# Side chains at the interface of a minibinder and a Balneolales AP2 domain-containing protein

Target sequence: MKNISRIDQPQKNTFGWFVRLRRDGRQISKFFSDGKFGGKDEALKAAVSFRDENIAEWENFAKNHDRPMHVGTRSNIGENGISYTRKKKMRNGKEYIEHVFSVCYSPEKGVNKNKTFYIPKSRNKTEFKRNYKLKLQEAIDFRDEMMHKIYGLRYVNYKLRKKRAEEKKSPPHCRSVAADVAQGRG

Starting binder sequence: SSGLSPREIGLISELLAEYLMHLVKRRYDARGRRRIFASDEAAQRYVRRFLRQNRDELRELFGLDDREFEGMVRDIARAMRRAYERMQRQ

Structure prediction before any mutation:
């Protein structure tokens, strides 16, 4: 029976069902005693209910964990999955420019979604720069929230690898054998 | 490898703290609470328990030895306090 084991230990007077779920560095377990739940079958019903309540989220994680991670293309603003666009709009016969960030993400294989973040109207360049930065951070926070939800620790590891790669870009391609020998650190 | 520098452990800790805050936030938001954390001490206890219960998987994933893992646990507490303070200002 998936994630449920029978426990029969007569010497300890212990009879029941043990539920164990292990995913993403987490473990959830619970014991369902025959005596406490009114018999072997009733304890099993409780164990199955507990498993089913908790496994739906964990099966979604496993499903997304097994597919290739999609981080989106690097955009004109240097943020994967986030693009900045200017849209000409008409209102009451007058033309104006709408400034937006669009966050694209894939919650499941074959499903694509986006969310739009509108930069508020600004009176001058200084106010626009402030509004731009604030709205960009909102878009970044949303993207990271979705990526953590979808990919879990895989996204954490991806961000680590990306930051390590960025630290290595200080010089162009290194060809020196002497530089390789002189660097005794990993 | 020859081991990780304190800076690299700090980086891993900061990135992992962001993920852990996401997990804590989902738990409290589902319960309709105003604050993202019930208290700083409660969030810290939850995080330390999570890290210790999943020690082997986390060490394997990030290439940490025992000493580096314990350093990470300490650094995460620091990083989460900073992240908590940023969220309170919003």
């Amino acid at each position: 029976m998936k994630n449920i084991s029978r426990i029969d230990q007569p010497q300890k007077n212990t009879f029941g069902w043990f539920v164990r779920l292990r995913r993403d560095g987490r473990q959830i377990s619970k014991f369902f005693s025959d005596g406490k739940f009114g018999g072997k079958d009733e304890a099993l019903k409780a164990a199955v209910s507990f498993r089913d309540e908790n496994i739906a989220e964990w099966e979604n994680f496993a499903k997304n964990h097994d597919r290739p991670m999609h981080v989106g293309t690097r955009s004109n603003i240097g943020e994967n999955g986030i693009s900045y666009t200017r849209k000409k709009k008409m209102r009451n016969g007058k033309e104006y420019i709408e400034h937006v960030f669009s966050v694209c993400y894939s919650p499941e294989k074959g499903v694509n979604k986006n969310k739009t973040f509108y930069i508020p109207k600004s009176r001058n360049k200084t106010e626009f720069k402030r509004n731009y930065k604030l709205k960009l951070q909102e878009a970044i926070d949303f993207r990271d929230e979705m990526m953590h939800k979808i990919y879990g620790l895989r996204y954490v590891n991806y961000k680590l690898r990306k930051k390590r790669a960025e630290e290595k870009k200080s010089p162009p391609h290194c060809r020196s054998v002497a530089a390789d020998v002189a660097q005794g650190r990993g | 490898s020859s081991g990780l520098s304190p800076r690299e452990i700090g980086l891993i800790s900061e990135l992992l703290a962001e993920y852990l805050m996401h997990l804590v936030k989902r738990r409290y938001d589902a319960r309709g609470r105003r604050r993202i954390f019930a208290s700083d001490e409660a969030a810290q206890r939850y995080v330390r328990r999570f890290l210790r219960q999943n020690r082997d998987e986390l060490r394997e994933l990030f290439g940490l030895d025992d000493r580096e893992f314990e350093g990470m646990v300490r650094d995460i507490a620091r990083a989460m306090r900073r992240a908590y303070e940023r969220m309170q200002r919003q």

The target was an AP2 domain-containing protein from Balneolales, possibly one domain of it, and the binder was a helical miniprotein of 90 residues. The site lay mainly along a helical stretch of the target from Asp141 to Glu167, with a strand bearing target Arg26 to one side.

At the start, binder helix 1 laid Leu11, Ile12 and Leu15 against target Leu160 and its neighbours, Tyr19 near target Val156, and His22 near target His148. Binder helix 3 added Leu58 and Leu61 against target Leu153, with Phe62 close by.

All structures and binding effects described here were computed, so however reasonable they look, they remain unmeasured predictions. Each round made one substitution in the working design, the best binder up to that point, and was compared with it.

## The hydrophobic surface from target Leu153 to Leu160

In round 1, isoleucine in place of binder Leu15 was predicted to weaken binding greatly. The leucine had rested against target Lys159, Leu160 and Lys163, and the variant could not be placed reliably on the target. Lysine's long hydrocarbon stem can make a good wall for a nonpolar side chain. Isoleucine matches leucine in size but branches closer to the backbone, so the loss suggested that shape mattered here.

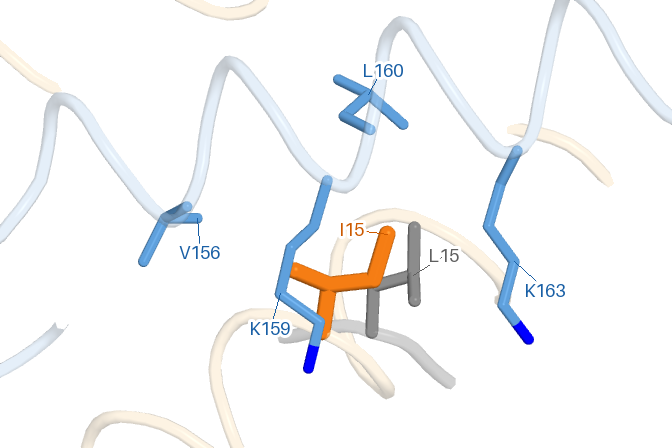
Isoleucine (orange, new) in place of binder Leu15 (gray, old), with target Val156, Lys159, Leu160 and Lys163 in blue. Dashes in these pictures mark polar contacts in a single prediction; some don't hold up in repeat predictions, and the text doesn't count them.

Round 2 put glutamate in place of binder Ile12, and predicted binding was sharply reduced. Isoleucine had touched target Leu160, whereas glutamate yielded no dependable arrangement of the complex. A carboxylate probably made a poor cover for that leucine, since a charge is costly to withdraw from water.

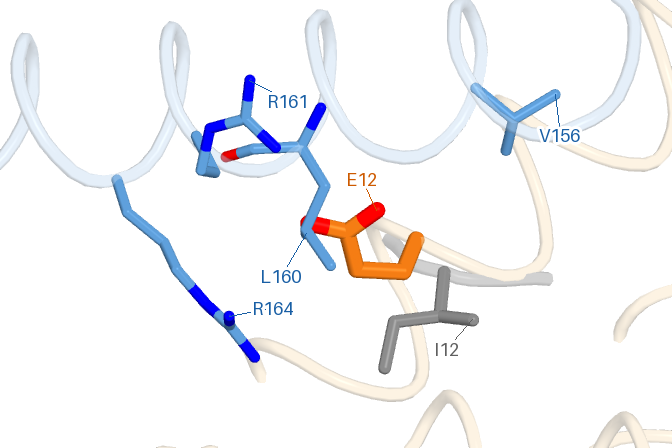
Glutamate in place of binder Ile12, laid onto the earlier design's pose, with target Val156, Leu160, Arg161 and Arg164.

With tyrosine in place of binder Phe62, the round 3 variant was far less likely to bind, by the model. Phenylalanine had lain against target Val156, Asn157 and Leu160. Tyrosine instead formed a hydrogen bond to Asn157, and the binder shifted, bringing its Arg26 near the similarly charged target Lys149. The new bond apparently did not repay the lost nonpolar contact, and the starting sequence remained the working design.

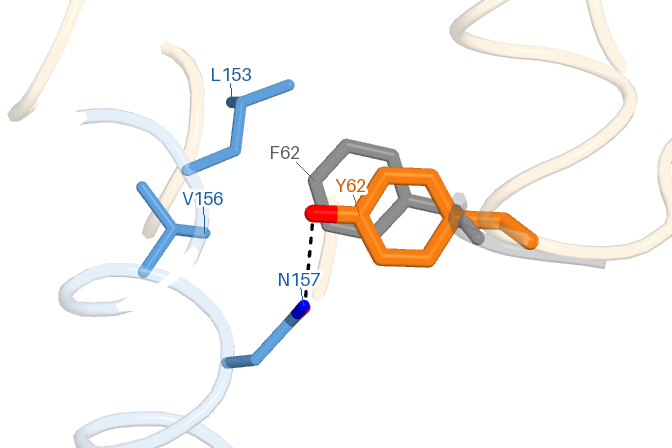
Tyrosine in place of binder Phe62, with the old binder laid onto the new pose, beside target Leu153, Val156 and Asn157.

Round 4 tried tryptophan in place of binder Leu61, which was predicted to strengthen binding. Leucine had met target Leu153, while the larger indole ring reached target Arg154 and Asn157. The binder moved, and its Phe50 came against Leu153. The gain plausibly came from covering more surface, as a flat ring suits an arginine side chain or an amide. Binder Arg26 again approached target Lys149, so that pairing did not itself rule out an improvement. Trp61 entered the working design.

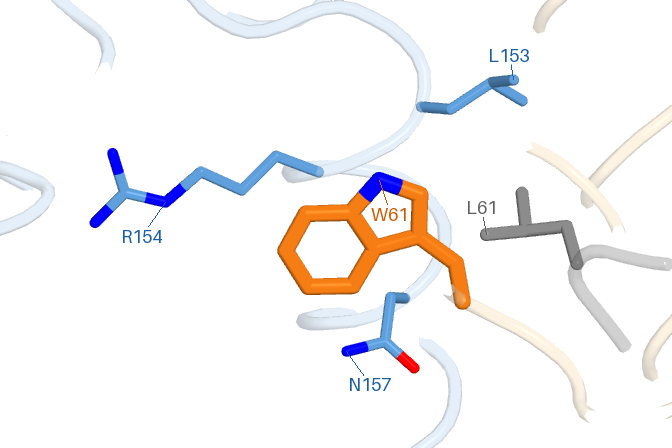
Tryptophan in place of binder Leu61, with target Leu153, Arg154 and Asn157.

Aspartate in place of binder Leu15, in round 5, was expected to reduce affinity severely. Leucine's contacts with target Lys159 and Leu160 gave way to a complex too uncertain to interpret. Nearby lysines might seem to invite an acid, but this position appeared to need a well-fitted hydrocarbon more than an opposite charge.

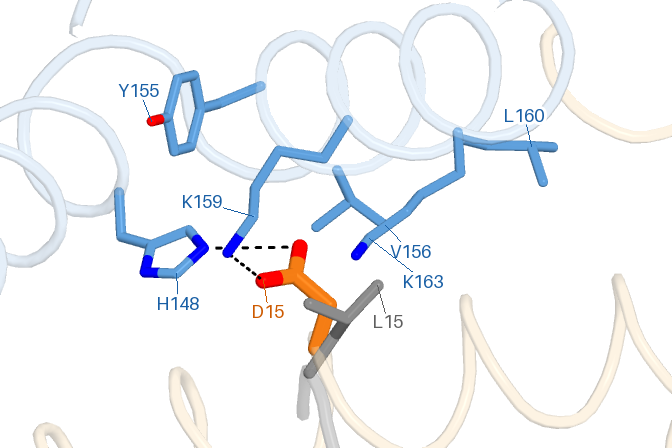
Aspartate in place of binder Leu15, with target residues including Val156, Lys159, Leu160 and Lys163.

## The rim by the target's strands

Predicted binding was essentially unchanged in round 6 by glutamate in place of binder Arg27. Arginine had leaned on target Ile28, and after a shift of the binder, glutamate leaned on target Arg26. Reversing the charge apparently traded one peripheral contact for another of similar worth. The substitution was not kept.

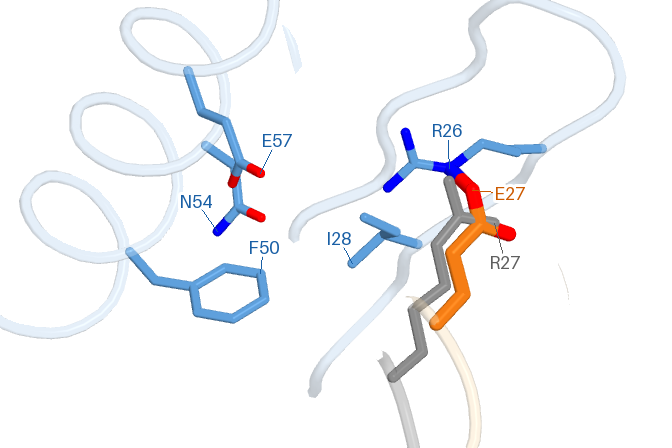
Glutamate in place of binder Arg27, with target residues including Arg26, Ile28 and Glu57.

Round 7 placed leucine at binder Arg35, in helix 2, and predicted binding was reduced. Arginine had made no consistent contact with the target, and leucine only grazed target Lys36. Elsewhere, binder Glu18 drew near target Asp144, another acid, while binder His22 and Arg26 moved away from target Lys149. These small changes did not clearly explain the loss.

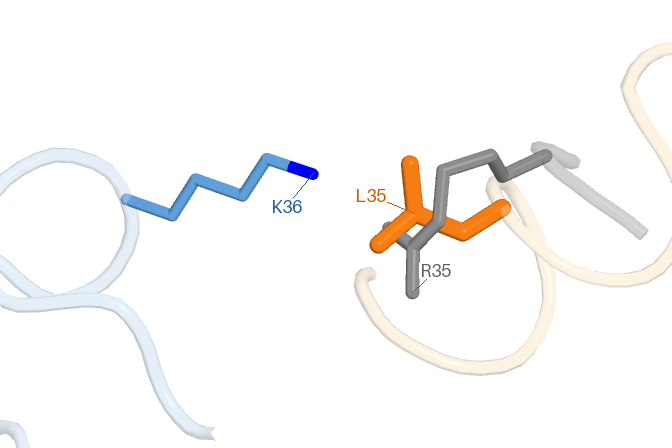
Leucine in place of binder Arg35, with target Lys36.

## Binder helix 1 between target His148 and Lys163

In round 8, methionine in place of binder Tyr19 was predicted to weaken binding substantially. Tyrosine had spanned target His148, Gly152, Leu153 and Val156, and methionine kept all but Leu153. As the binder shifted, its Phe50 left Leu153, its Phe62 left Val156 and its His22 left target Lys149, while its Glu18 approached target Asp144. Glycine leaves a shallow hollow that a flat ring can cover, and a flexible chain may have been too slender to hold the binder in register there.

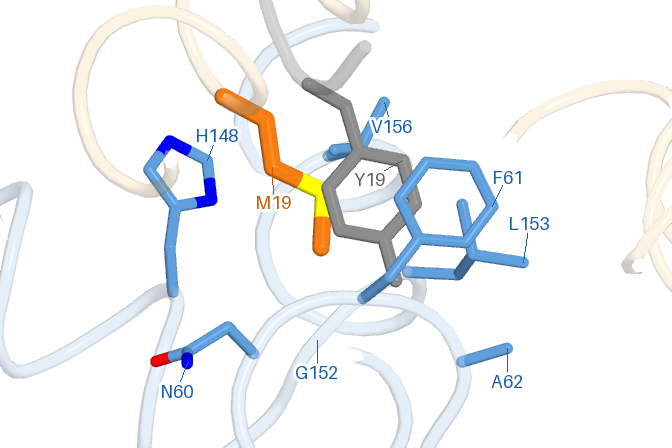
Methionine in place of binder Tyr19, with target residues including His148, Gly152, Leu153 and Val156.

Tryptophan in place of binder Leu15 made the round 9 variant much less likely to bind, by the model. Where leucine had fitted against target Lys159 and Leu160, the indole produced no trustworthy placement. It was probably too bulky, further evidence that hydrophobicity alone was not enough at this position.

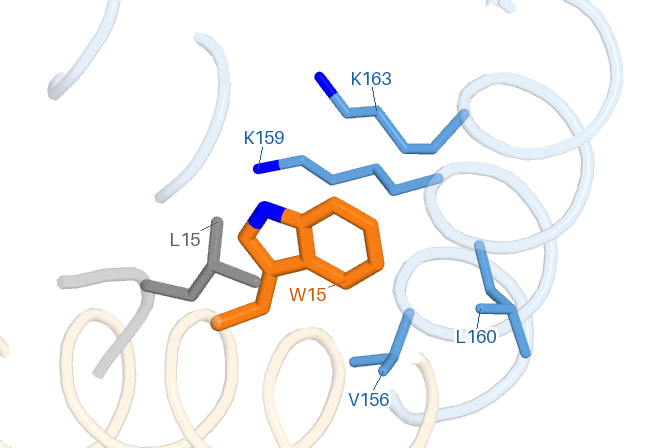
Tryptophan in place of binder Leu15, with target Val156, Lys159, Leu160 and Lys163.

Round 10 used leucine in place of binder Tyr19, and predicted binding fell steeply. The ring's contacts from target His148 to Val156 had no clear replacement, because the binder's position became uncertain. Both methionine and leucine lacked tyrosine's broad aromatic face, a likely common cause, although they also lacked its hydroxyl. The working design kept Tyr19.

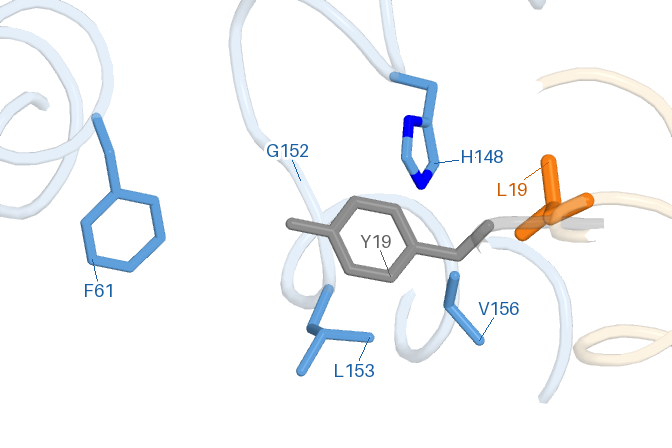
Leucine in place of binder Tyr19, with target Phe61, His148, Gly152, Leu153 and Val156.

## The polar borders near target Gln27 and His148

Glutamate in place of binder Gln53 left predicted binding about the same in round 11. Glutamine had rested on target Gln27, which glutamate only brushed. That contact seemed to contribute little, and the substitution was not carried forward.

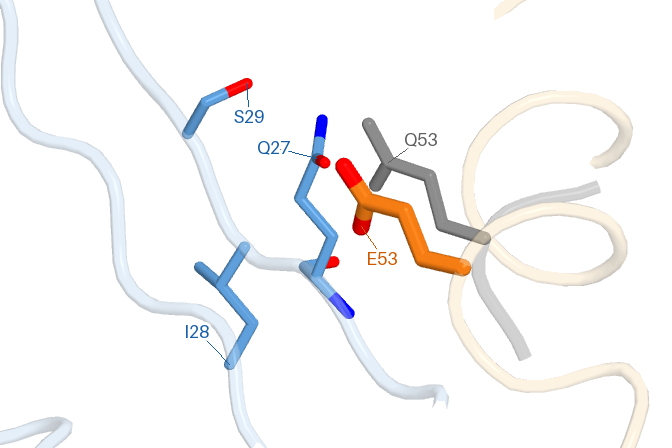
Glutamate in place of binder Gln53, with target Gln27, Ile28 and Ser29.

In round 12, glutamate in place of binder Leu23 was expected to enhance affinity. Leucine had had no regular partner on the target, and glutamate made only glancing contact with target His148. The larger changes were among its neighbours. Binder Glu18 settled against His148, though also near target Asp144, and binder His22 moved from target Lys149 to Asp144. The like-charge pairing of binder Arg26 with Lys149 disappeared.

The benefit may have come from this reseating of helix 1, although several of the same changes had accompanied the loss in round 7, so the contacts explained it only partly. Glu23 joined Trp61 in the working design.

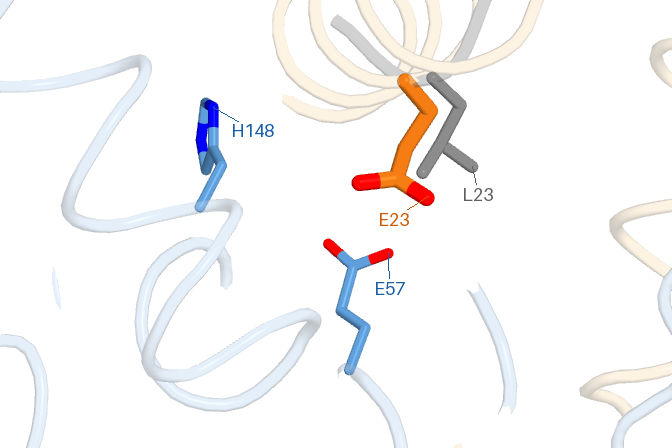
Glutamate in place of binder Leu23, with target Glu57 and His148.

## Along the target helix from Asp141 to Glu167

Round 13 put valine in place of binder Leu15 and was predicted to weaken binding markedly. Leucine had touched target Lys159, Leu160 and Lys163. The shorter valine kept Leu160 and Lys163 but exchanged Lys159 for Val156, and binder His22 lost its hydrogen bond to target His148. Taken with isoleucine, aspartate and tryptophan, this pointed to a site closely matched to leucine's length, branching and nonpolar character.

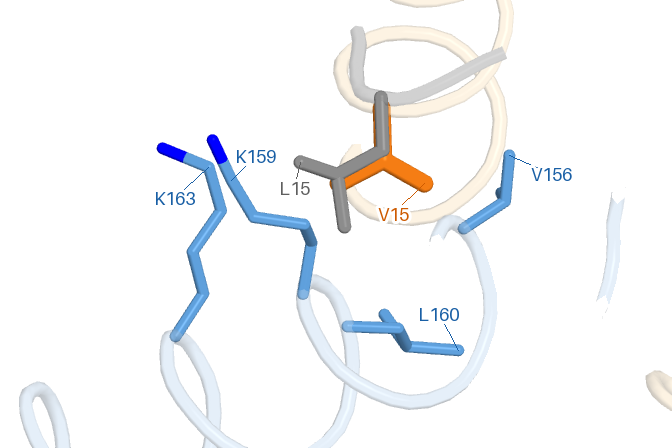
Valine in place of binder Leu15, with target Val156, Lys159, Leu160 and Lys163.

Lysine in place of binder Leu4, in round 14, made no appreciable difference to predicted binding. This loop residue had only skimmed target Arg164, and lysine set a positive charge beside it. Elsewhere, binder Glu23 gained a salt bridge to target Arg26. The two effects may have cancelled, or both may have been too exposed to matter. Leu4 stayed.

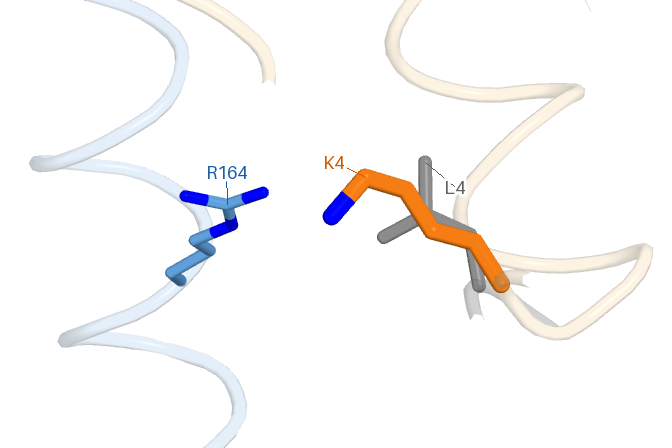
Lysine in place of binder Leu4, with the old binder laid onto the new pose, beside target Arg164.

Expected affinity dropped heavily in round 15, with lysine in place of binder His22. Histidine had formed hydrogen bonds to target Asp141 and His148 while lying against Asp144 and Glu145. Lysine touched these residues only lightly, and binder Glu18 lost its contact with His148. A positive charge looked suited to this acidic patch, but a flexible amine apparently could not replace a compact ring that hydrogen-bonds in fixed directions.

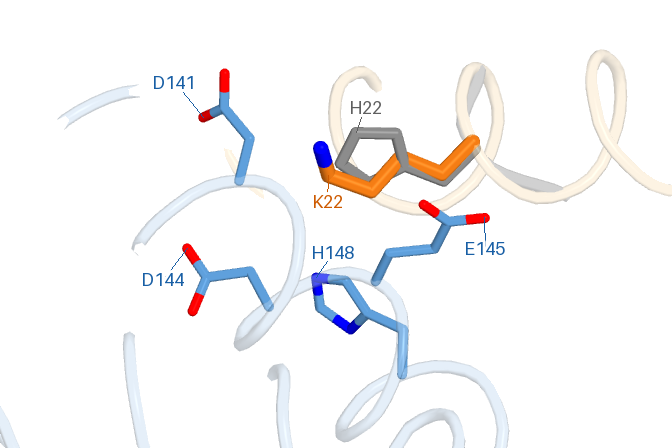
Lysine in place of binder His22, with the old binder laid onto the new pose, among target Asp141, Asp144, Glu145 and His148.

Round 16 tried glutamate in place of binder Leu11, and predicted binding held about level. Leucine had contacted target Leu160 and Lys163. Glutamate kept Lys163, gave up Leu160 and sat near the negatively charged target Glu167. Unlike positions 12 and 15, this one accepted an acid, perhaps because the charge could remain in water. The working design was left as it was.

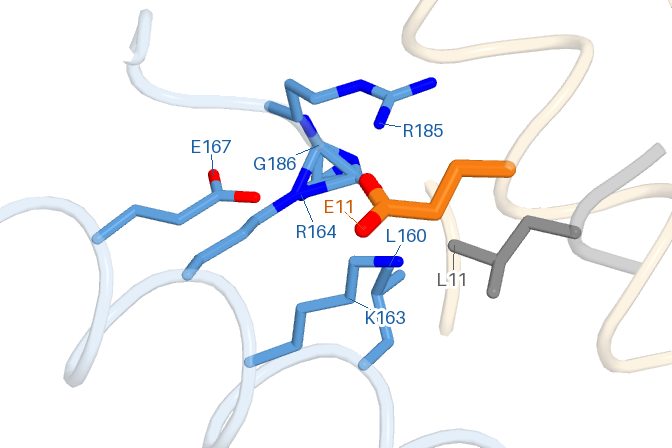
Glutamate in place of binder Leu11, with target residues including Leu160, Lys163, Arg164 and Glu167.

With tyrosine in place of binder Leu11, the round 17 variant was less likely to bind, by the model. Tyrosine touched target Leu160 and Lys163 just as leucine had, so the contacts did not explain the decline. Given that glutamate was tolerated, the ring's bulk was a more plausible cause than its polar hydroxyl.

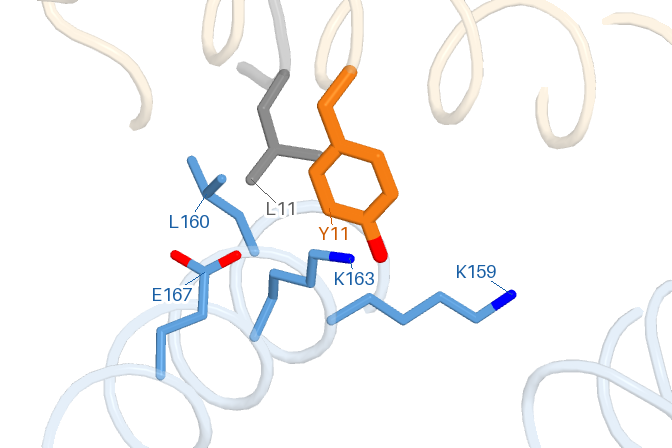
Tyrosine in place of binder Leu11, with target Lys159, Leu160, Lys163 and Glu167.

## The whole interface

The best design overall came from round 12, with tryptophan in place of Leu61 and glutamate in place of Leu23. It was predicted to bind far better than the starting design, and its interface was modelled with confidence.

Final binder sequence: SSGLSPREIGLISELLAEYLMHEVKRRYDARGRRRIFASDEAAQRYVRRFLRQNRDELREWFGLDDREFEGMVRDIARAMRRAYERMQRQ

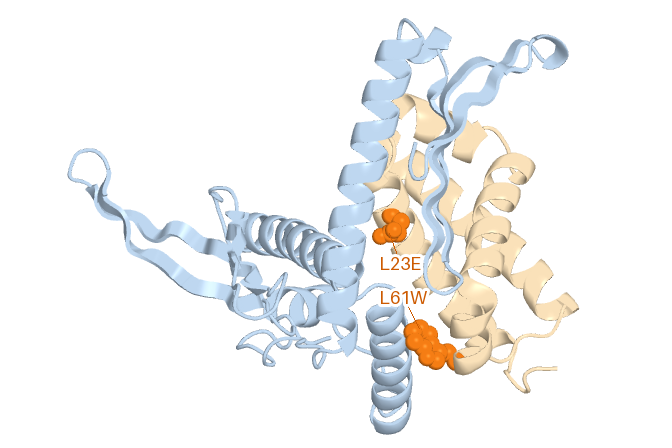
The final complex, with the target in pale blue, the binder in pale orange and the side chains that differ from the start as orange spheres.

The predictions favored a nonpolar centre with closely matched shapes. On binder helix 1, that meant leucine at 15 against target Lys159, Leu160 and Lys163, a nonpolar residue such as isoleucine at 12, and tyrosine at 19 across target Gly152. On helix 3, they favored phenylalanine at 62 beside target Leu160 and tryptophan at 61, which in the final complex covered target Leu153, Arg154 and Asn157. Binder Phe50 and Leu58 also enclosed Leu153, though neither was varied.

At the polar end, the predictions favored histidine at binder position 22, bonded to target Asp141 and His148, with glutamate beside it at 23. Salt bridges bordered the final interface, joining binder Glu8, Glu18, Lys25 and Arg26 to target Arg164, Lys159, Glu145 and Glu57, respectively, but their individual worth was untested. Binder positions 4, 11, 27 and 53 each tolerated a change of charge without predicted gain.

The substitutions to avoid, by the model, were acids at binder positions 12 and 15, smaller, bulkier or differently branched side chains at 15, aliphatic replacements at 19, lysine at 22, tyrosine at 11 or 62, and leucine at 35. Across the centre of this site, the predictions favored a close fit over an added hydrogen bond or an opposite charge.